# An antibody Fv against a DUF4325 domain protein

The starting design is an antibody Fv that lays CDR-H3 across helices and a loop of its target, a DUF4325 domain-containing protein from Gammaproteobacteria. All structures and binding effects here are computed predictions, not laboratory measurements.

Target: MINFEKLGGRVYVGRPDGVLARKYFKIDEYEQEKNFPVEIFFPDNARTLTSSFFLGMFGNSVRTAGSKEGFLTRFKFTANSQIMAEVDAGISEALSARK

Starting Fv: VH: QVQLVQSGAEVKKPGASVKVSCKGSGYTDALGYIHWVRQAPGQRLEWIGEIDPEDGETKYNQKFKGRVTLTVDISASTAYMELSSLRSEDTAVYYCARSPNFRPFGGVFTIWGQGTLVTVSS VL: DVVMTQSPLSLPVTPGEPASISCRSSQSLVDSYGNIKLNWYLQKPGQSPQLLIYGASDRLSGVPDRFSGSGSGTDFTLKISRVEAEDVGVYYCMQGLQLPPTFGQGTKVEIK

Co-folded model of the target and the binder:
Amino acid sequence: MINFEKLGGRVYVGRPDGVLARKYFKIDEYEQEKNFPVEIFFPDNARTLTSSFFLGMFGNSVRTAGSKEGFLTRFKFTANSQIMAEVDAGISEALSARK
Amino acid sequence: QVQLVQSGAEVKKPGASVKVSCKGSGYTDALGYIHWVRQAPGQRLEWIGEIDPEDGETKYNQKFKGRVTLTVDISASTAYMELSSLRSEDTAVYYCARSPNFRPFGGVFTIWGQGTLVTVSS
Amino acid sequence: DVVMTQSPLSLPVTPGEPASISCRSSQSLVDSYGNIKLNWYLQKPGQSPQLLIYGASDRLSGVPDRFSGSGSGTDFTLKISRVEAEDVGVYYCMQGLQLPPTFGQGTKVEIK
């Protein structure tokens, strides 16, 4: 469904670039149509996914889902262990905006 | 909010060199890919080159034939362009600009510096 | 180098009326993944360029919806549905597919 190989590169940083990636992959359309689960593939050599990029791309989707479990039910990630850890960190940051 | 702030105007003689700085402010992440583009009076925009701040890898417009050197100081969030053997036709406004380093976004310069006028006169 | 050709080079407009700018490239700007590497910039008087449209048709966040881009391959168009006073400046198309990236000549939009 969504394959980061289409972006190229191995380093995913910056909130503005995350916003561009969200638009490029049309994630808002998946949300509106409730076309879940959305499968997300990272290349095996992906090295960095910063919280800022994650928030730009997925932050609104995490907050809409309301929980880590809810978000991961809707978005299924296939990535190496480094990138998966950074996904978890980004989810946590998106959810910690308020109590 | 992310901004690129460039160094001030320069006046140089033919044969000299100039080094223009481009500092990222408001960034919470790395600089991203930094490009340099110039505009001579009454002329179209002209791409000079780009630098990947992650590994310092550069690509240059062949027109500048080794007269240009791009560098980055990651700790200062600052990119530099040095142009040597200046000629009168190098008189232009020089811009830095930031893009994602992603296949779909080639040439997508989302943030631009304010420009640096370089005047080369005898 | 990929040659980018704009027309018209000068475009006087009356506020409230539409404007259309054409851009033609000397080769296709579609990559092997189907991405269209055509971008539009506006340089207002005394300012640096600013991105309006990327990927031929995608507006950057904050760009008014009166701006629209279209085209694929070698023929591209930027339209302004109703020109406003703040839209004056020089519009550039730009290809990002081949090194070096190259710009069109510019189209100067001004109020008549």
């Amino acid at each position: 469904m969504i394959n980061f190989e289409k972006l190229g590169g191995r380093v995913y940083v910056g909130r503005p670039d995350g916003v561009l990636a969200r638009k490029y992959f049309k994630i808002d359309e998946y949300e509106q149509e409730k076309n879940f689960p959305v499968e997300i593939f990272f290349p095996d050599n992906a090295r960095t996914l910063t919280s800022s990029f994650f928030l730009g791309m997925f932050g609104n989707s995490v907050r809409t889902a309301g929980s880590k479990e809810g978000f991961l039910t809707r978005f299924k990630f296939t990535a190496n262990s480094q990138i998966m850890a950074e996904v978890d960190a980004g989810i946590s940051e998106a959810l910690s905006a308020r109590k | 909010q992310v901004q690129l702030v460039q160094s001030g105007a320069e006046v140089k003689k033919p044969g000299a060199s100039v080094k223009v700085s481009c500092k990222g402010s408001g960034y919470t992440d790395a600089l991203g890919y930094i490009h340099w583009v110039r505009q001579a009076p009454g002329q179209r925009l002209e791409w000079i080159g780009e630098i990947d701040p992650e590994d310092g890898e550069t690509k240059y417009n062949q027109k500048f034939k080794g007269r240009v050197t791009l560098t980055v100081d990651i700790s200062a969030s600052t990119a530099y362009m040095e142009l040597s053997s200046l000629r009168s036709e190098d008189t232009a406004v020089y811009y830095c600009a930031r893009s994602p380093n992603f296949r779909p976004f080639g040439g997508v310069f989302t943030i631009w510096g304010q420009g640096t006028l370089v005047t080369v006169s005898s | 180098d990929v040659v980018m050709t704009q027309s018209p080079l000068s475009l006087p407009v009356t506020p409230g009326e539409p404007a259309s700018i054409s851009c033609r490239s000397s080769q296709s700007l579609v990559d092997s993944y189907g991405n269209i590497k055509l971008n539009w910039y506006l340089q207002k008087p005394g300012q640096s360029p600013q991105l309006l449209i990327y990927g031929a048709s995608d507006r950057l966040s904050g760009v008014p919806d009166r701006f629209s881009g279209s085209g694929s391959g070698t023929d591209f168009t930027l339209k302004i549905s109703r020109v406003e006073a703040e839209d004056v400046g020089v519009y550039y198309c730009m290809q990002g597919l081949q090194l070096p990236p190259t710009f069109g000549q510019g189209t100067k939009v001004e109020i008549k």

H: and L: mark the binder's heavy and light chains, each numbered sequentially; target residues have no prefix. H:F102, H:P104 and H:F105 cover a largely hydrophobic surface around L7, L20 and Y24. CDR-H1 reaches V13 and G14, while the light chain meets K23 and Y24. Each variant is built on and compared with the reference, the best design so far.

## CDR-H3 and its flanking contacts

The first variant combines H:D29->S, H:P104->I and L:N35->R. Originally, H:D29 hydrogen-bonds to S52 and the G14 backbone, H:P104 rests on K6, L7 and Y24, and L:N35 bonds to Y24. With these edits in place, the target is predicted to be engaged far worse than by the reference. Isoleucine and arginine both reach Y24, but serine only grazes V13. Losing the aspartate's bonds or the proline's rigidity may be responsible.

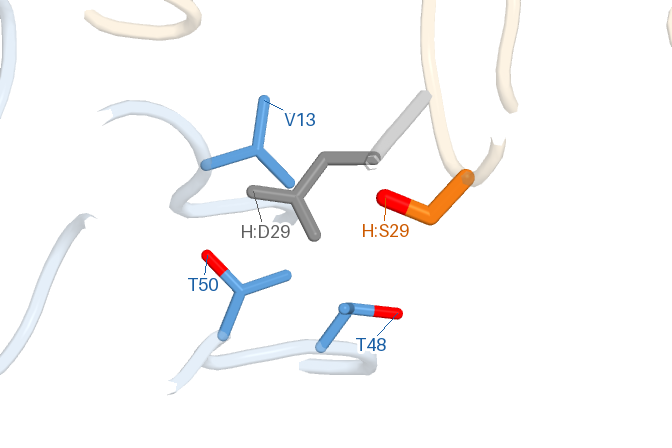
H:D29->S (old side chain gray, new orange) near target V13, T48 and T50 (blue), with the old binder laid onto the new pose. Dashes in these pictures mark polar contacts in a single prediction; the description keeps to bonds found in a majority of the models.

Next come H:E54->Y, H:P100->G, H:F102->Y and H:R103->S. H:E54 grazes V11, H:P100 contacts D17 and L20, H:F102 sits among L7, Y12, D17 and F53, and H:R103 bonds to the E5 and L7 backbones. The prediction is a large regression. H:Y102 adds hydrogen bonds to the V11 and V13 backbones, but the E5 bond goes, and glycine gives up packing and probably loosens the loop.

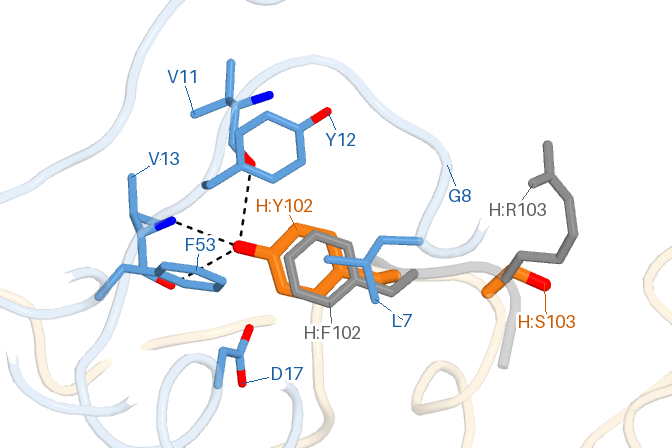
H:F102->Y and H:R103->S with target L7, V11, V13 and D17.

H:T28->R and L:Y33->M replace residues that brush S52 and E5, while H:R98->S and L:R59->L replace D17's salt-bridge partner and a residue whose backbone bonds to K23. Predicted binding strength shrinks sharply. No reliable pose emerges, so blaming the salt bridge is only a guess.

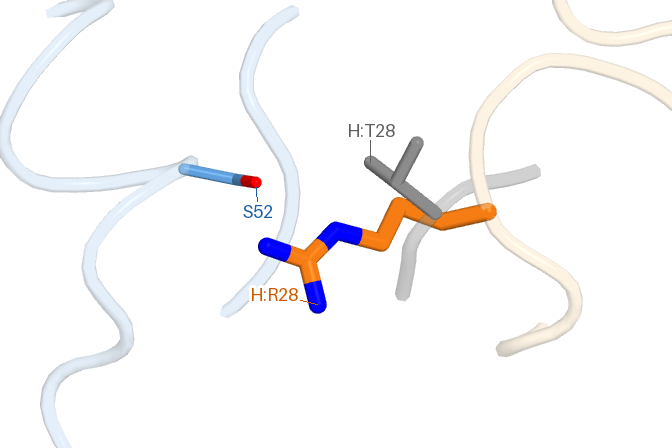
H:T28->R near target S52, with the variant laid onto the earlier pose.

H:R98->Y, H:F102->K, L:N35->L and L:D58->Y alter the partners of D17, L7, Y24 and K23, respectively. The modelled interaction suffers badly. The binder cannot be placed with confidence, though burying a lysine beside L7 and F53 is plausibly costly.

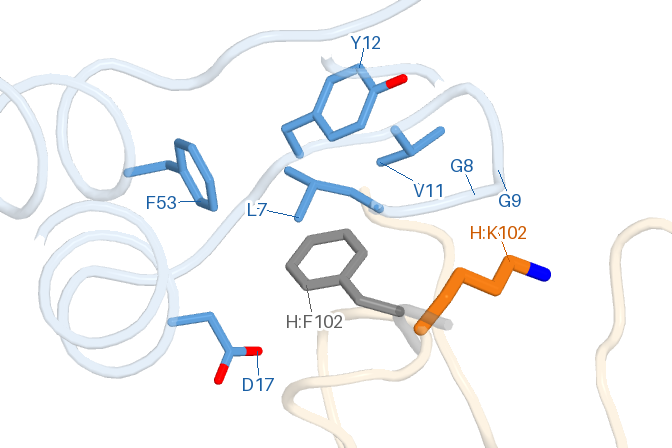
H:F102->K with target L7, Y12, D17 and F53.

## The CDR-H3 tip, L7 and Y24

H:P100->L, H:R103->Y, H:P104->M and H:F105->N rewrite much of the loop covering L7, D17, L20 and Y24. The set is predicted to be strongly affinity-reducing. The pose shifts, and of the new residues only leucine holds a contact, with D17. Removing both prolines and the phenyl ring probably costs both shape and hydrophobic surface.

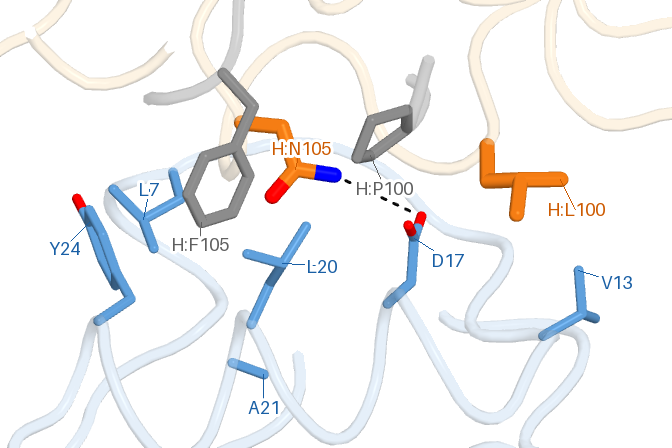
H:P100->L and H:F105->N with target D17, L20 and Y24.

Another variant takes H:T28->F, beside S52, with H:F102->M, H:R103->Y and H:F105->Y, where the old residues meet L7, L20 and Y24. In the model, the target is engaged worse than by the reference. Much of the packing survives, which may limit the damage, but the Y12 contact and the E5 bond disappear.

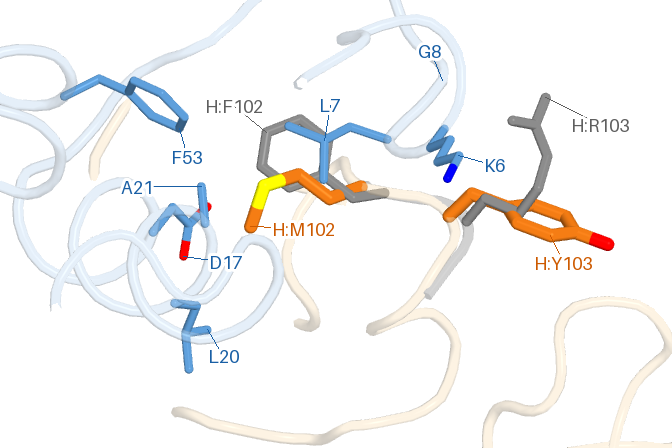
H:F102->M and H:R103->Y with target K6, L7, D17 and F53.

H:D52->N, H:F102->I and L:N35->D change a residue without steady contact, the ring among L7, Y12, D17 and F53, and a hydrogen-bond partner of Y24. The prediction is an improvement, and all three edits enter the reference. H:I102 fits against L7, D17 and A21, H:R103 now leans on L7, and L:D35 keeps the Y24 bond. A compact branched side chain may seat the loop better, and a carboxylate should suit the tyrosine hydroxyl, but neither effect is isolated.

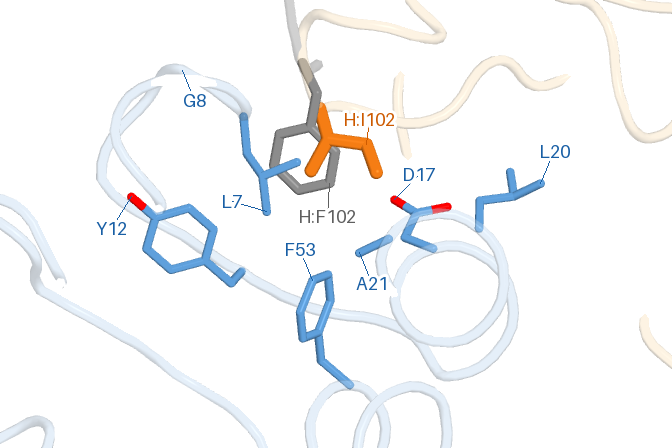
H:F102->I with target L7, D17, A21 and F53.

H:N101->V and H:P104->S come with two reversions, H:I102->F and L:D35->N. Beforehand, the H:N101 backbone bonds to D17, and the others cover L7, D17, A21 and Y24. Computed binding strength falls steeply. Valine keeps the backbone bond and phenylalanine reaches F53, but H:S104 leaves Y24 and L:N35 hardly meets it. A looser hold on that tyrosine may contribute.

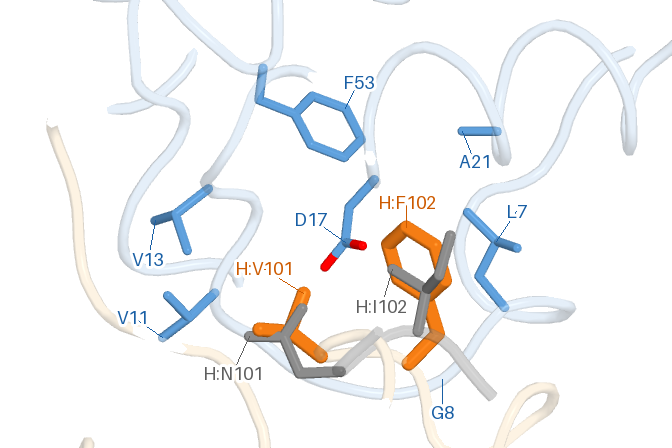
H:I102->F and H:N101->V with target L7, D17, A21 and F53.

H:N101->H, H:P104->Q and L:L60->Q replace the asparagine at D17, the proline on L7 and Y24, and a leucine skimming K23. The predicted interaction suffers greatly. Histidine gains V11 and V13 and glutamine retains the proline's partners, yet H:R103 loses its L7 packing and its bond to the K6 backbone. The proline may matter for positioning its neighbors.

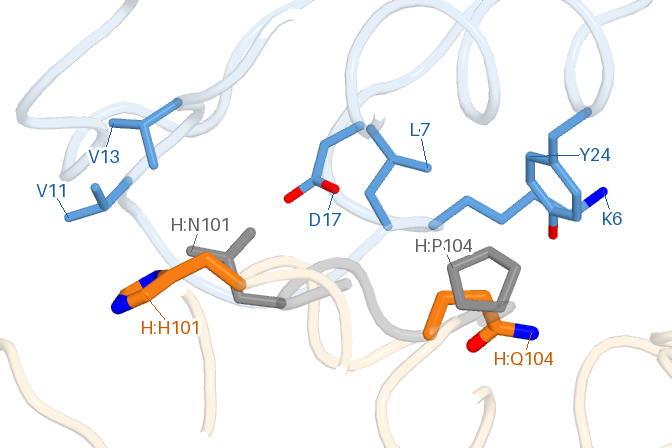
H:P104->Q and H:N101->H with target L7, V11, V13 and Y24.

H:I102->L, H:P104->S and L:D35->N revisit the contacts with L7, A21 and Y24, joined by H:T110->F at the edge of L20. This combination is modelled as strongly affinity-reducing. Leucine adds F53 and phenylalanine settles on L20, but H:R103 again loses its K6 bond. Extra packing apparently cannot offset the altered loop.

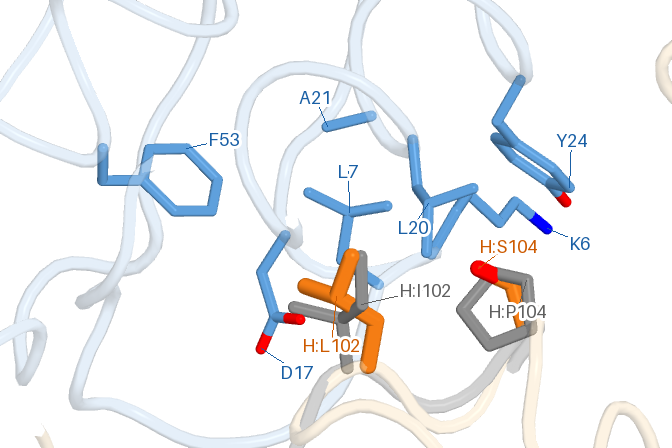
H:I102->L and H:P104->S with target L7, A21, Y24 and F53.

## Around V13 and D17

H:D29->A, H:R98->K and H:I102->V shorten residues that bond to G14 and T50, pair with D17, and lie against L7, D17 and A21. With these in place, predicted engagement is far worse. Lysine preserves the salt bridge, but alanine holds no contact and valine loses D17 and A21 while gaining F53, making those two edits the likelier causes.

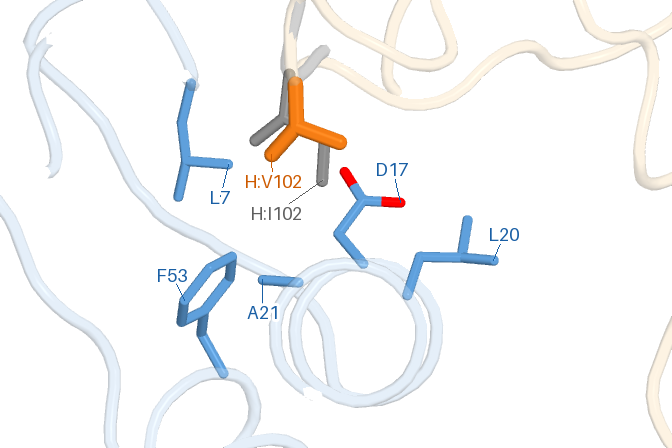
H:I102->V with target L7, D17, A21 and F53.

H:A30->G, H:N101->S and L:L60->Y change residues at V13, D17 and, marginally, K23, alongside H:G106->R at a position without steady contact. The prediction is essentially no change, so the reference stays. The new residues touch the target faintly at most, suggesting tolerant positions or effects that cancel.

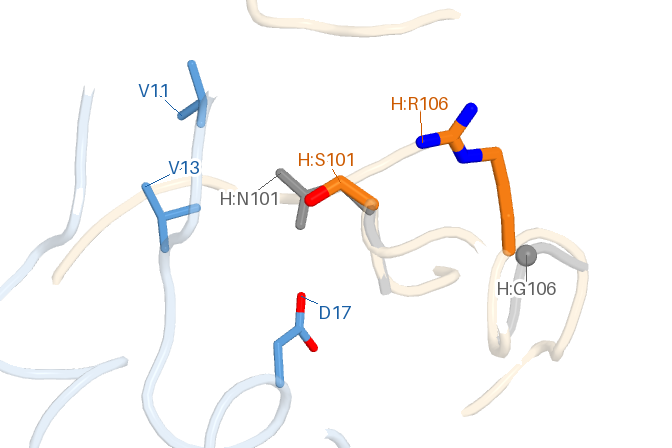
H:N101->S and H:G106->R with target V11, V13 and D17.

H:T28->H, H:N101->W, H:I102->R and L:Y54->W enlarge residues that bond to S52, bond to D17, cover L7 and A21, and brush L20 and K23. Expected binding strength drops a long way. The pose moves, with arginine bonding to the G8 and V11 backbones and L:W54 spreading over L20, K23 and Y24. As with lysine earlier, charge seems ill suited to H:102.

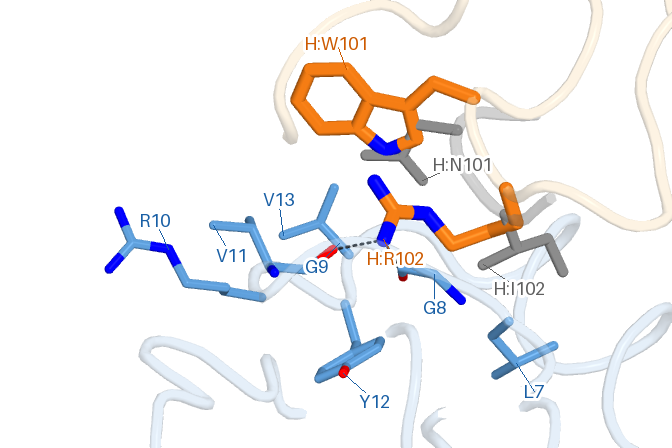
H:I102->R and H:N101->W with target L7, G8 and V11.

H:A30->G and H:G106->R return with H:P53->T and L:K37->Q. Of the old residues, only H:A30 has a steady contact, with V13. The modelled interaction benefits, and all four edits are carried forward. None makes a firm contact; L:Y33 gains K6 while CDR-H3 sheds some contacts, so the interface does not explain the gain. Since the returning pair appeared in a neutral variant, the other edits may help indirectly.

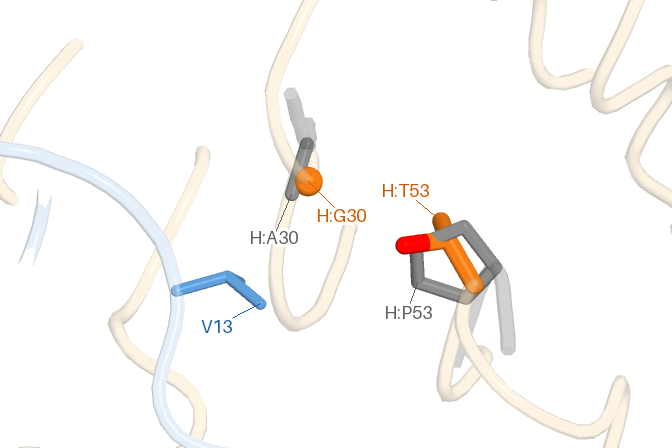
H:A30->G and H:P53->T with target V13.

H:G32->A and H:S99->A alter residues with no lasting target contact, while H:N101->S and H:T110->I alter ones that skim the D17 area and L20. The set is predicted to be affinity-enhancing and becomes the reference. H:S101 hydrogen-bonds to D17 and H:P100 regains L20, although the H:R98 salt bridge goes. The same serine made no such bond earlier, so its value probably depends on its surroundings.

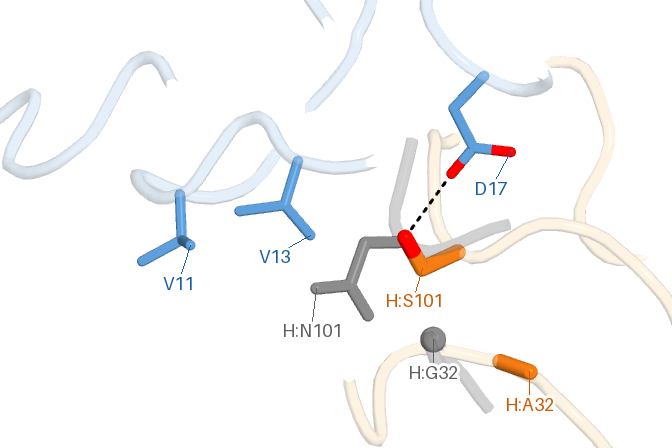
H:N101->S and H:G32->A with target V11, V13 and D17.

## H:103 and the K6–L7 backbone

H:R103 now bonds to Y24 and the K6 and L7 backbones. H:R103->E reverses its charge, accompanied by H:I102->F at L7 and A21 and H:F105->M at L20 and Y24. The target is predicted to be engaged far worse. Both hydrophobic replacements keep their partners, but glutamate retains only the main-chain bond to L7, probably because it cannot donate hydrogen bonds as arginine does.

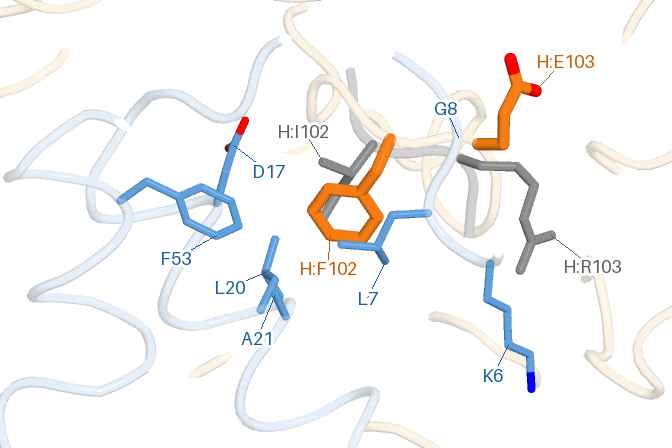
H:I102->F and H:R103->E with target K6, L7, L20 and A21.

H:R103->D replaces the same arginine, together with H:D29->W near V13 and G14, H:P100->K on L20, and L:Y33->E on K6. The computed result is a large regression, with no dependable pose. Putting charges at packing positions while removing the arginine is a plausible cause.

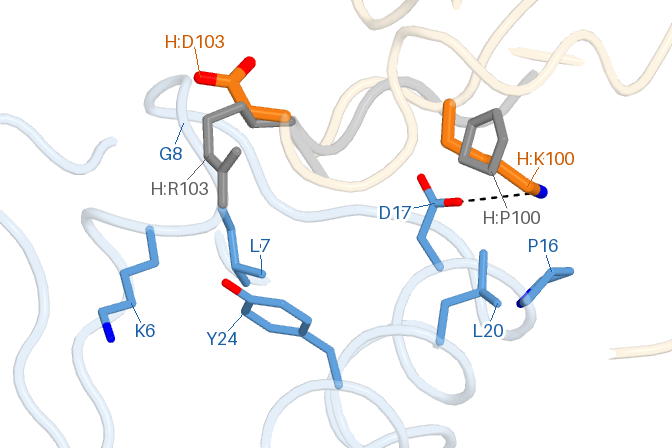
H:R103->D and H:P100->K with target K6, L7, L20 and Y24.

## The whole interface

The best design, predicted to bind far better than the start, combines H:D52->N, H:F102->I and L:N35->D; then H:A30->G, H:P53->T, H:G106->R and L:K37->Q; and finally H:G32->A, H:S99->A, H:N101->S and H:T110->I.

Final Fv: VH: QVQLVQSGAEVKKPGASVKVSCKGSGYTDGLAYIHWVRQAPGQRLEWIGEINTEDGETKYNQKFKGRVTLTVDISASTAYMELSSLRSEDTAVYYCARAPSIRPFRGVFIIWGQGTLVTVSS VL: DVVMTQSPLSLPVTPGEPASISCRSSQSLVDSYGDIQLNWYLQKPGQSPQLLIYGASDRLSGVPDRFSGSGSGTDFTLKISRVEAEDVGVYYCMQGLQLPPTFGQGTKVEIK

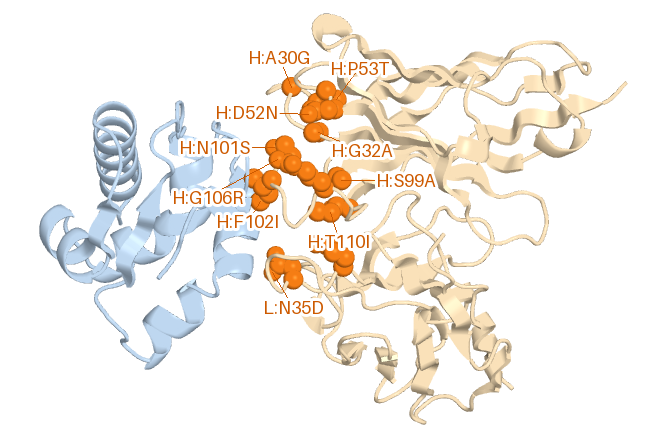
The final complex, target pale blue and binder pale orange, with side chains that differ from the start as orange spheres.

The predictions favor an interface carried by H:100 to H:105. That means proline at H:100 against L20, a small hydrogen-bonding residue at H:101 for D17, and isoleucine at H:102 against L7, D17 and A21. Arginine at H:103 bonds to the K6 backbone and Y24, while proline at H:104 and phenylalanine at H:105 cover L7, L20 and Y24. At the edges, H:L31 rests on V13, L:Y33 on K6, and L:D35 offers Y24 a hydrogen-bond acceptor.

They disfavor charge at H:102, acids at H:103, and replacing either CDR-H3 proline or H:F105, even when new contacts appear elsewhere. Because every variant carries several edits, these preferences are inferences from combinations.